# Side-chain requirements of a minibinder against a pRiA4b Orf3-like protein

The target was the plasmid pRiA4b Orf3-like domain-containing protein from *Lactiplantibacillus*.

Target sequence: MKWKVNTMQSKPAEPIVAMELKIRLIQVKPSVSRTILVPTTLRYRQLHELIQIAFGWENAHLHEFQLQQISTTRSLMDVLLNAQPEGEIDEENDMVYPEILNGSLTYTYDFGEDWKHKVELGKVYTSAELVRHDLPLCIRGRGNNMLEDGFEEPGAPYSRDNINRQFYYWRMRNAK

Starting binder: PSAEEIRALIEEIPRQFPRFLPSLARRIARLRRQWKEEGTEENAEEKDRQTFAEAFAPFLRVIAYIVRKALQ

Here is the predicted structure of the unmutated complex.
Amino acid sequence: MKWKVNTMQSKPAEPIVAMELKIRLIQVKPSVSRTILVPTTLRYRQLHELIQIAFGWENAHLHEFQLQQISTTRSLMDVLLNAQPEGEIDEENDMVYPEILNGSLTYTYDFGEDWKHKVELGKVYTSAELVRHDLPLCIRGRGNNMLEDGFEEPGAPYSRDNINRQFYYWRMRNAK
Amino acid sequence: PSAEEIRALIEEIPRQFPRFLPSLARRIARLRRQWKEEGTEENAEEKDRQTFAEAFAPFLRVIAYIVRKALQ
């Protein structure tokens, strides 16, 4: 019987330090999406904040992350009795990277308008592969913002420069 | 935490997110209008129940999350 190979012994590869996330509004026409470049240490709370900036929203509504590979149907009674679902996200402490490797996730903002986003992993980068290290950055986008509380009215045009100005200020606030 | 501390946490949500209740109310009204335009008078009570359940489910999940985190 052969011993299993220890994966730590088989790969001296450099660590992945950054990732692209493609964030696309579902069921919105014309298409609205943003692709952002972020560290692999990004936490869910931080991703929420970056999505708010990238889509021009003011964080005035509740939001939720749902993992694609975990589908839980729970009665209202189970939820109210404080039953902790398996695989619950701890937004303050959990990093996005381990879960996004296993499949996409859904981000929903504003349970009235039901703005659902599909978040998908794109390219990943070692430190040597990064050209820009001052992350986060918005690197691509499509479609206008949706006006918050505007009920299907379009918002401001997509502006990568405006998003990246806001990301710079976000980074300065989080540089501690 | 006591039941009063949990209640206080739940009551703070509308203050921190002042737009969520009006937005939720608009969604419920919109779903009821769509149901009336597309549905029949048959199953009216069930459609109403489904409309309210779909609108409130994510709200309740997030409230439960907030309470669970406060208890940790």

All structures and binding effects described here were predicted by computation, and none was measured.

## Contacts around target Leu62, Phe111 and Glu88

The first variant, Pro58Ile/Val62Asn, was predicted to impair binding relative to the starting design, which remained the baseline. In binder helix 2, Pro58 had rested on target Phe111, and Val62 on target Leu62, Glu64 and Phe111. The variant could not be placed reliably. A polar amide may suit this largely hydrophobic patch poorly, although either swap could have been responsible.

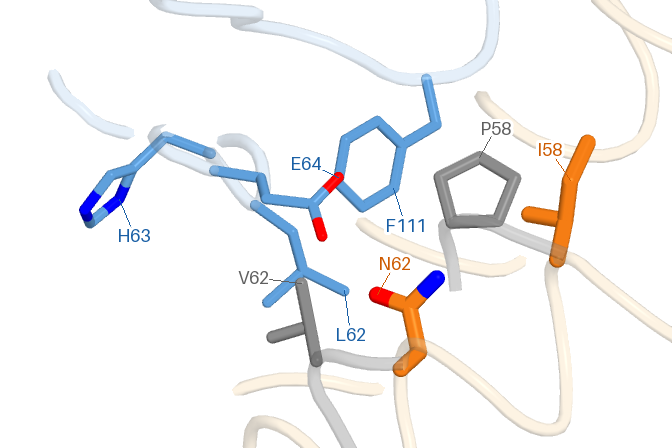
Val62Asn and Pro58Ile overlaid on the earlier pose, with old side chains gray, new ones orange, and target Leu62, His63, Glu64 and Phe111 blue. These views use one predicted model apiece and draw its polar contacts as dashes; the text follows the consensus of the predictions, so the two can differ.

Phe17Leu/Arg30Thr, in helix 1, was also predicted to impair binding. Binder Phe17 had covered target Ala60, His61 and Leu62, while Arg30 had hydrogen-bonded to the backbone of target Gly112. Threonine was probably too short to keep that bond, but no dependable pose emerged to confirm this.

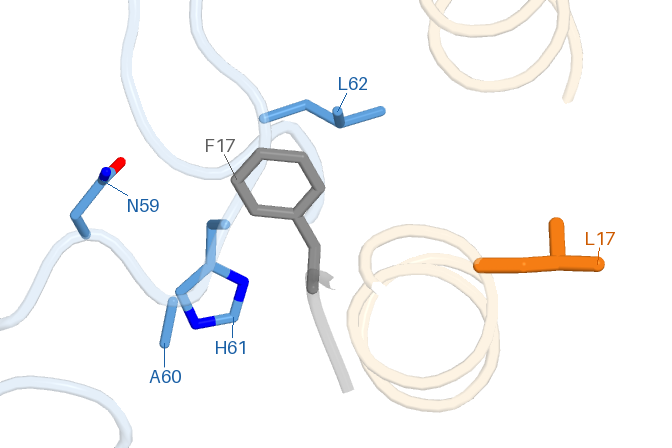
Phe17Leu overlaid on the earlier pose beside target Ala60, His61 and Leu62.

Ser23Ala/Tyr65Lys was predicted to improve binding greatly and became the baseline. Binder position 23 gave up a hydrogen bond to target Asp110. Lys65 lay against target Glu88, as tyrosine had, but bonded to the backbone of Ile89 instead of Glu91. Binder Arg26 also gained salt bridges to target Asp110 and Glu113. Lysine plausibly suited its acidic surroundings, and alanine may have freed Asp110 for Arg26, but their contributions were not separated.

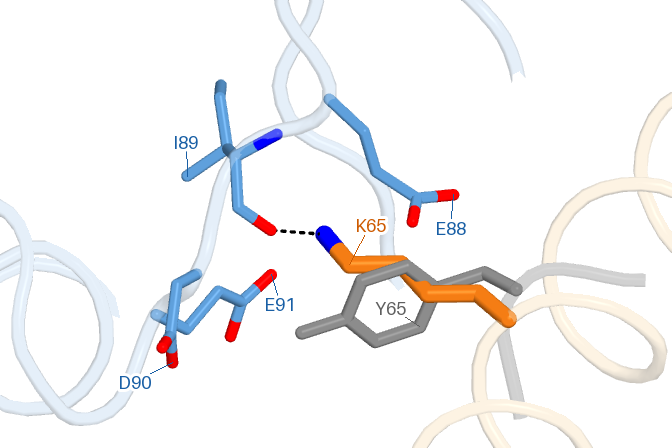
Tyr65Lys beside target Glu88, Ile89, Asp90 and Glu91.

Arg19His/Arg61Leu/Ala64Ile impaired predicted binding. The salt bridges from binder Arg19 to target Asp149 and from Arg61 to target Glu64 both disappeared. His19 still met target Ala60 and His61, and Leu61 and Ile64 settled against target Val79, but this packing apparently did not repay the lost charge pairs.

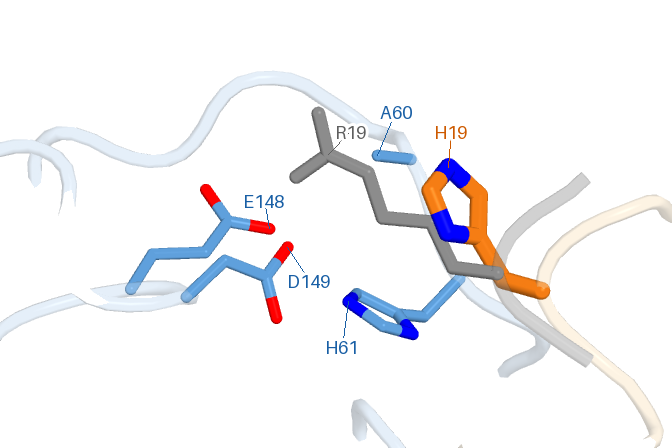
Arg19His with target Ala60, His61, Glu148 and Asp149.

Gln16Tyr/Ala57Ser left predicted binding about the same and was not kept. Binder Tyr16 reached target Ala60, His61 and Leu62, where glutamine had made no lasting contact, and position 57 stayed clear of the target. Binder Phe59 lost its contact with Leu62, which may have offset the gain.

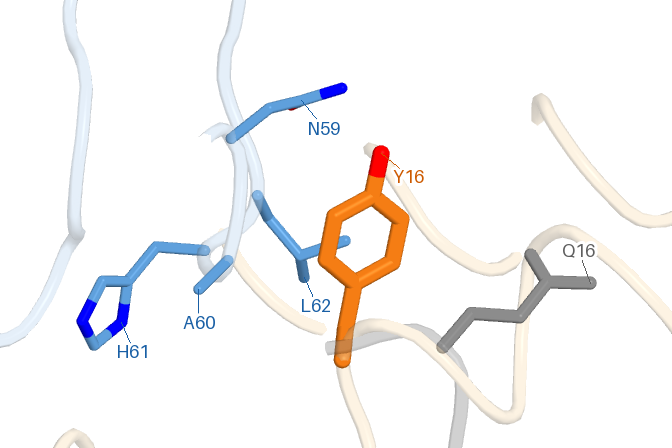
Gln16Tyr near target Ala60, His61 and Leu62, with the old binder overlaid on the new pose.

## The acidic loops around target Asp114 and Asp149

Arg19Ser/Arg26Ile/Arg30Lys was predicted to impair binding. Binder Arg19 had paired with target Asp149, and Arg26 with target Asp110, Glu113 and Asp149, which neither neutral replacement could do. The binder shifted, and Lys30 paired with target Glu113 and Glu152 instead of Asp114. Even with a new bridge from binder Arg33 to Glu152, the rearrangement seemed not to make up for the missing charges.

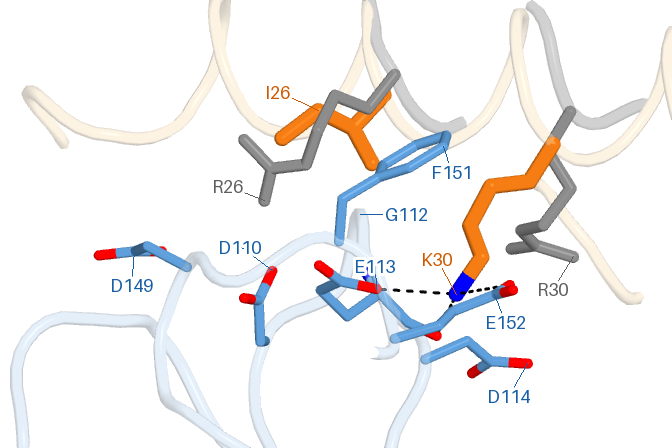
Arg30Lys and Arg26Ile among target Asp110, Glu113, Asp114, Asp149 and Glu152.

For Arg30Glu/Pro58Trp, the prediction was a large impairment. Binder Arg30 had bonded to the backbone of target Gly112 and paired with Asp114, while Pro58 had lain on target Phe111. The variant had no trustworthy pose, so charge repulsion at the acidic loop and crowding by tryptophan remained only possible explanations.

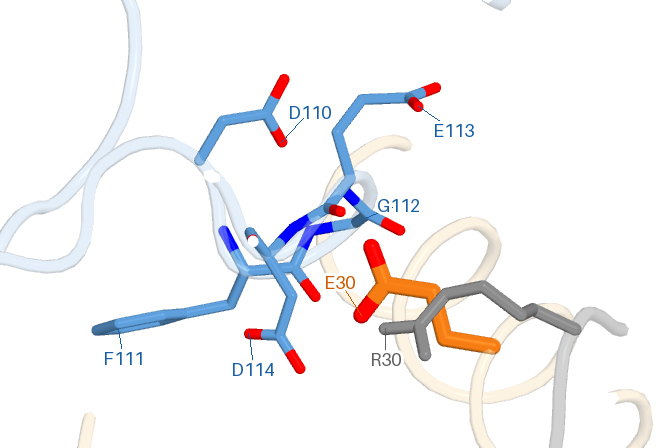
Arg30Glu overlaid on the earlier pose beside target Asp110 through Asp114.

Arg27Lys/Lys65Arg was predicted to impair binding. Binder Lys27 kept the salt bridge to target Asp114 and the backbone bond to Phe111, but no longer packed against the latter. Arg65 gained a salt bridge to target Glu88 and lost the backbone bond to Ile89. Since both swaps preserved charge, side-chain shape appeared to matter at one or both sites.

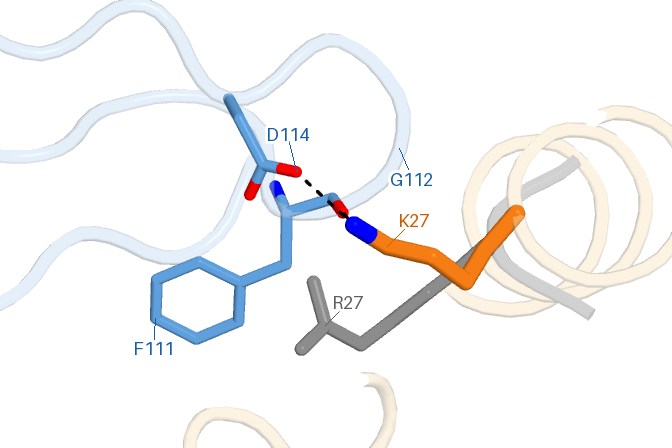
Arg27Lys with target Phe111, Gly112 and Asp114.

Gln16Tyr/Phe17Leu/Ala53Glu made little difference to predicted binding, and the baseline stood. Binder Leu17 lost phenylalanine's contact with target Leu62, while Tyr16 engaged target His61 and Leu62, and Glu53 found no steady partner. One aromatic ring may have stood in for its neighbour.

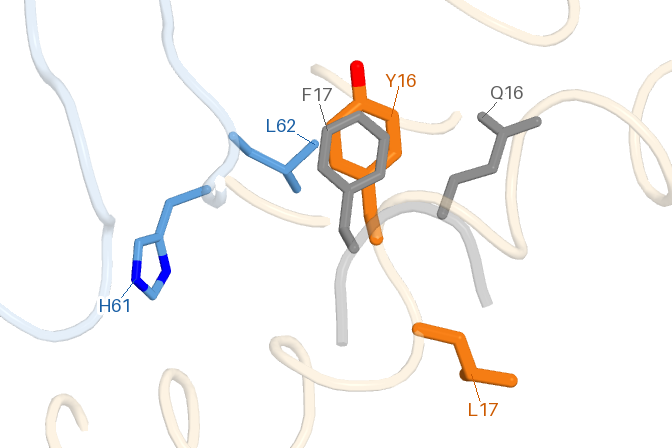
Gln16Tyr and Phe17Leu near target His61 and Leu62, with the old binder overlaid on the new pose.

Phe20Leu/Arg61Lys was predicted to impair binding severely. Binder Phe20 had only grazed target Leu62, and Arg61 had paired with target Glu64. The variant's placement was uncertain, and those modest contacts did not explain so large an effect from conservative swaps.

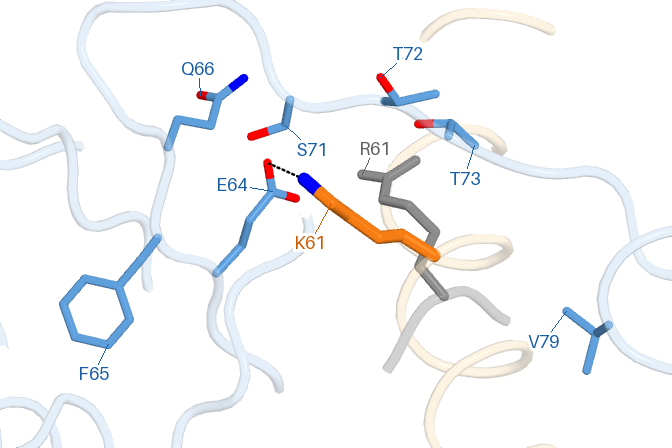
Arg61Lys with target Glu64, Gln66 and Val79.

With Phe17Lys/Arg30His, modelled binding was greatly impaired. Binder Phe17 had touched target Leu62, and Arg30 had held target Gly112 and Asp114. No reliable pose was obtained. A charge beside Leu62 may have been costly, as may the substitution of a shorter, mostly neutral histidine at the acidic loop.

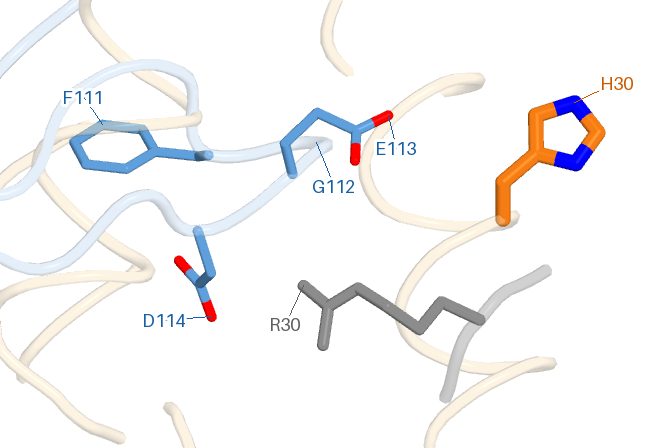
Arg30His overlaid on the earlier pose beside target Phe111 through Asp114.

## Target His61 and the margins of the interface

Gln16Tyr/Arg19Lys was predicted to improve binding, and both swaps entered the baseline. Binder Lys19 preserved arginine's contacts with target Ala60 and His61 and its salt bridge to Asp149, while binder Arg26 lost its own bridge to that residue. Tyr16 made no persistent contact in this model, so the contacts offered no clear reason for the gain.

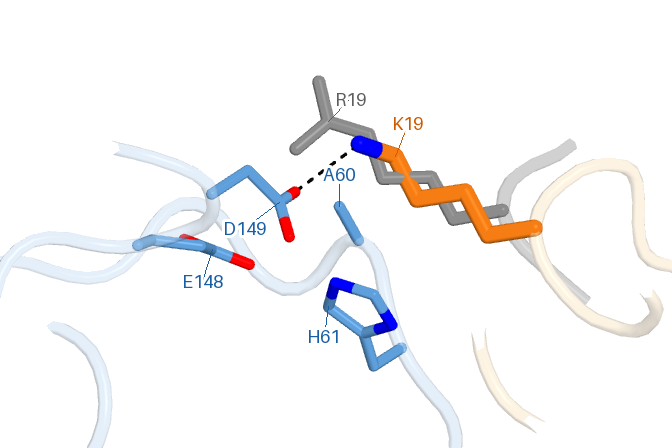
Arg19Lys with target Ala60, His61, Glu148 and Asp149.

Arg30Met/Pro58Gln/Arg68Gln strongly impaired predicted binding. It removed the binder charges that had paired with target Asp114 and Glu88, and put a polar side chain where proline had met target Phe111. Any of these changes might have contributed, and the complex could not be modelled with confidence.

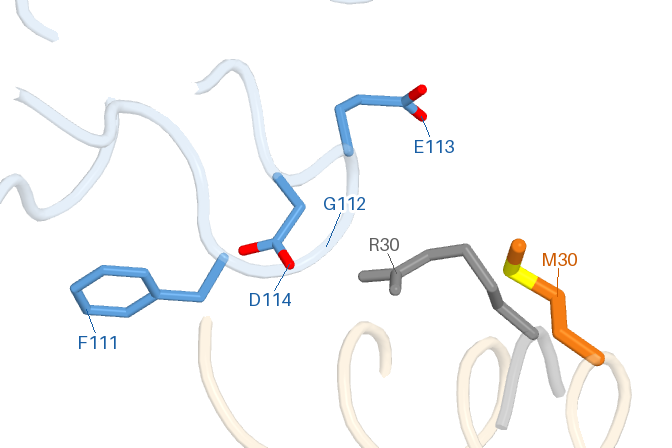
Arg30Met overlaid on the earlier pose beside target Phe111 through Asp114.

Phe17Leu/Trp35Arg/Ala53Glu left predicted binding essentially unchanged and was set aside. Binder Leu17 again lost contact with target Leu62, while Tyr16 picked up target Ala60 and His61. Arg35 stayed off the target, and Glu53 merely brushed target Leu76. The ring at position 17 thus seemed dispensable, at least with Tyr16 present.

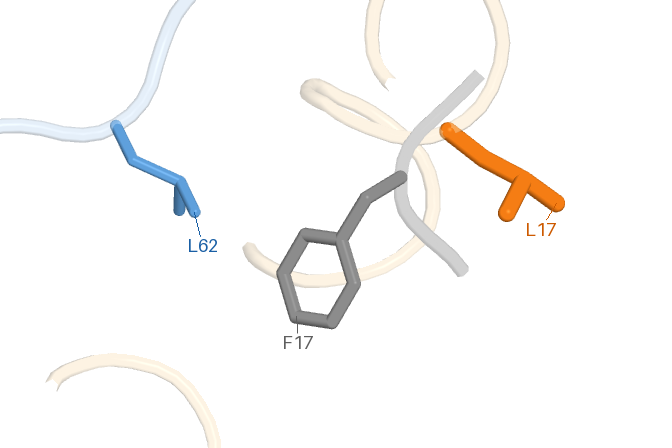
Phe17Leu beside target Leu62.

Arg26Phe/Ala64Asn/Lys69Ile was predicted to impair binding. Binder Phe26 lay against target Gly112, Glu113 and Phe151, but lacked arginine's salt bridges to Asp110 and Glu113, and binder Arg30 lost its bridge to target Asp114. Asn64 added a backbone bond to target Val79, while Ile69 gave up only faint contacts. The lost charge pairs probably outweighed the additions.

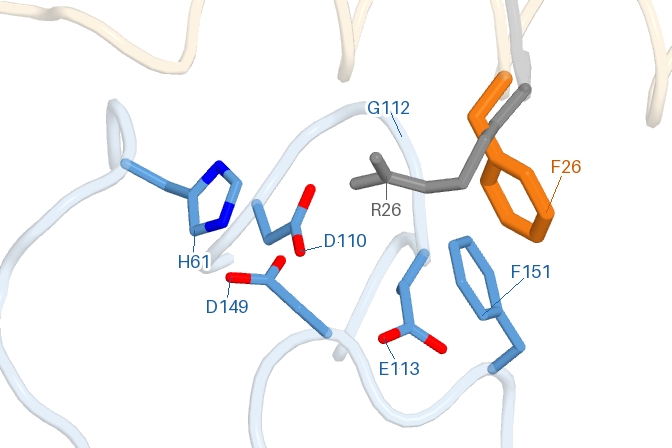
Arg26Phe among target Asp110, Gly112, Glu113 and Phe151.

Pro18Val/Trp35Arg/Ala57Ser improved predicted binding and became the baseline. None of these binder positions steadily touched the target before or after, so the effect was presumably indirect, perhaps through removal of a proline from helix 1. Binder Tyr16 gained contact with target His61 and Leu62, and Phe20 with target Phe111. Meanwhile, binder Phe17 left target Leu62, and Arg26 left target Asp110 and Gly112.

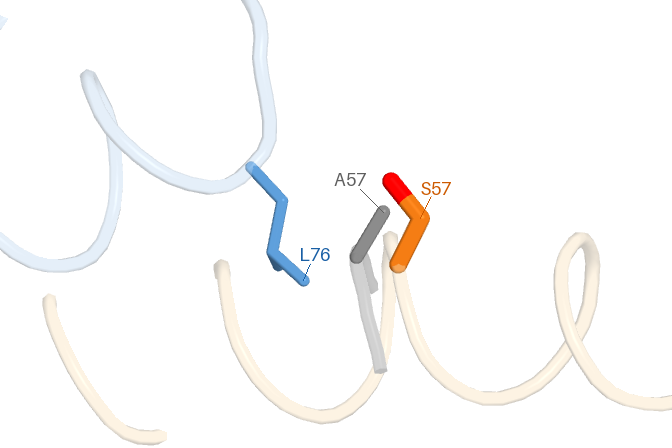
Ala57Ser with target Leu76.

Lys19Arg/Ala53Glu had no appreciable effect on predicted binding and was not adopted. Arginine, like lysine, touched target His61 and paired with target Asp149, while binder Glu53 made no stable contact. Either basic residue appeared adequate at position 19 in this background.

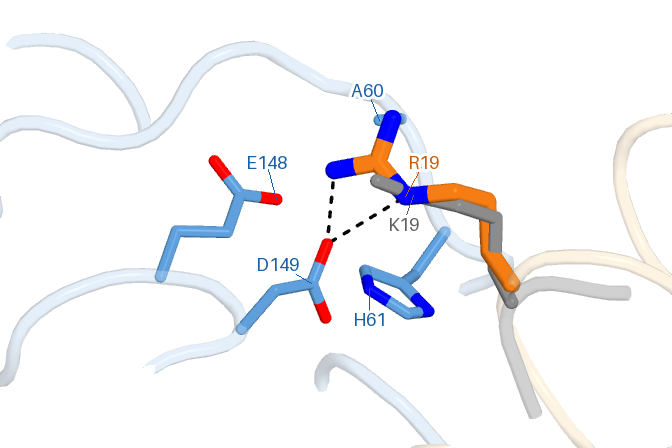
Lys19Arg with target Ala60, His61, Glu148 and Asp149.

Leu24Lys/Arg30Lys/Leu60Lys was predicted to impair binding greatly. Binder Arg30 had paired with target Glu113, Leu24 had skimmed target Gly112, and Leu60 had lightly met target Leu76, Val79 and Leu80. Replacing the leucines with charges may have disturbed the binder's own packing, but without a credible pose the cause remained open.

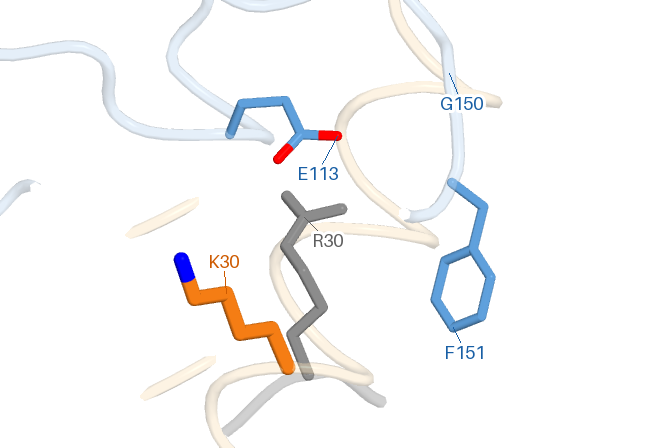
Arg30Lys overlaid on the earlier pose beside target Glu113, Gly150 and Phe151.

## The interface as a whole

The best design carried Gln16Tyr/Pro18Val/Arg19Lys/Ser23Ala/Trp35Arg/Ala57Ser/Tyr65Lys. It was predicted to bind far better than the starting design, with a confidently modelled interface.

Final binder: PSAEEIRALIEEIPRYFVKFLPALARRIARLRRQRKEEGTEENAEEKDRQTFAEAFSPFLRVIAKIVRKALQ

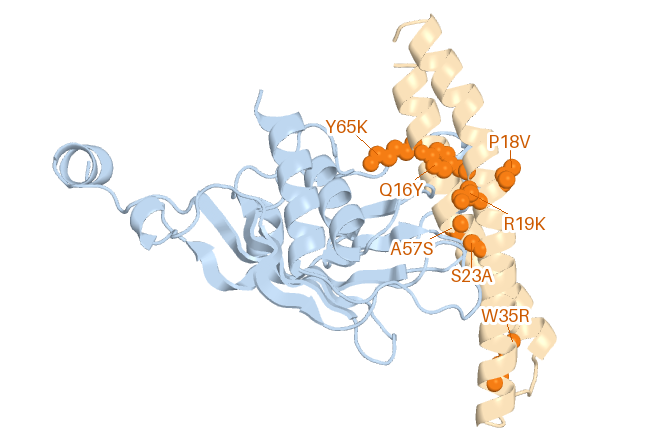
The final complex, with the target pale blue, the binder pale orange and side chains that differ from the start as orange spheres.

The predictions favored a hydrophobic centre bordered by positive charges. Binder Tyr16, Phe20, Pro58, Phe59, Val62 and Ile63 covered target Leu62 and Phe111, and the small Ala23 sat against target Gly112. On helix 1, lysine or arginine at 19 and arginines at 26, 27, 30 and 33 met target Glu113, Asp114, Asp149 and Glu152. On helix 2, Arg61 paired with target Glu64, while Lys65 and Arg68 engaged the region around target Glu88.

Because swaps always came in groups, the preferences at single positions remained inferences. The predictions favored keeping Arg30 and Pro58, since every variant that altered either fared worse. They disfavored variants that neutralized binder positions 19, 26 or 61, or put polar or charged residues at 17, 24, 60 or 62. Even conservative pairs of swaps at 20 and 61, or at 27 and 65, were predicted to be costly, whereas the outlying positions 35, 53 and 57 tolerated change.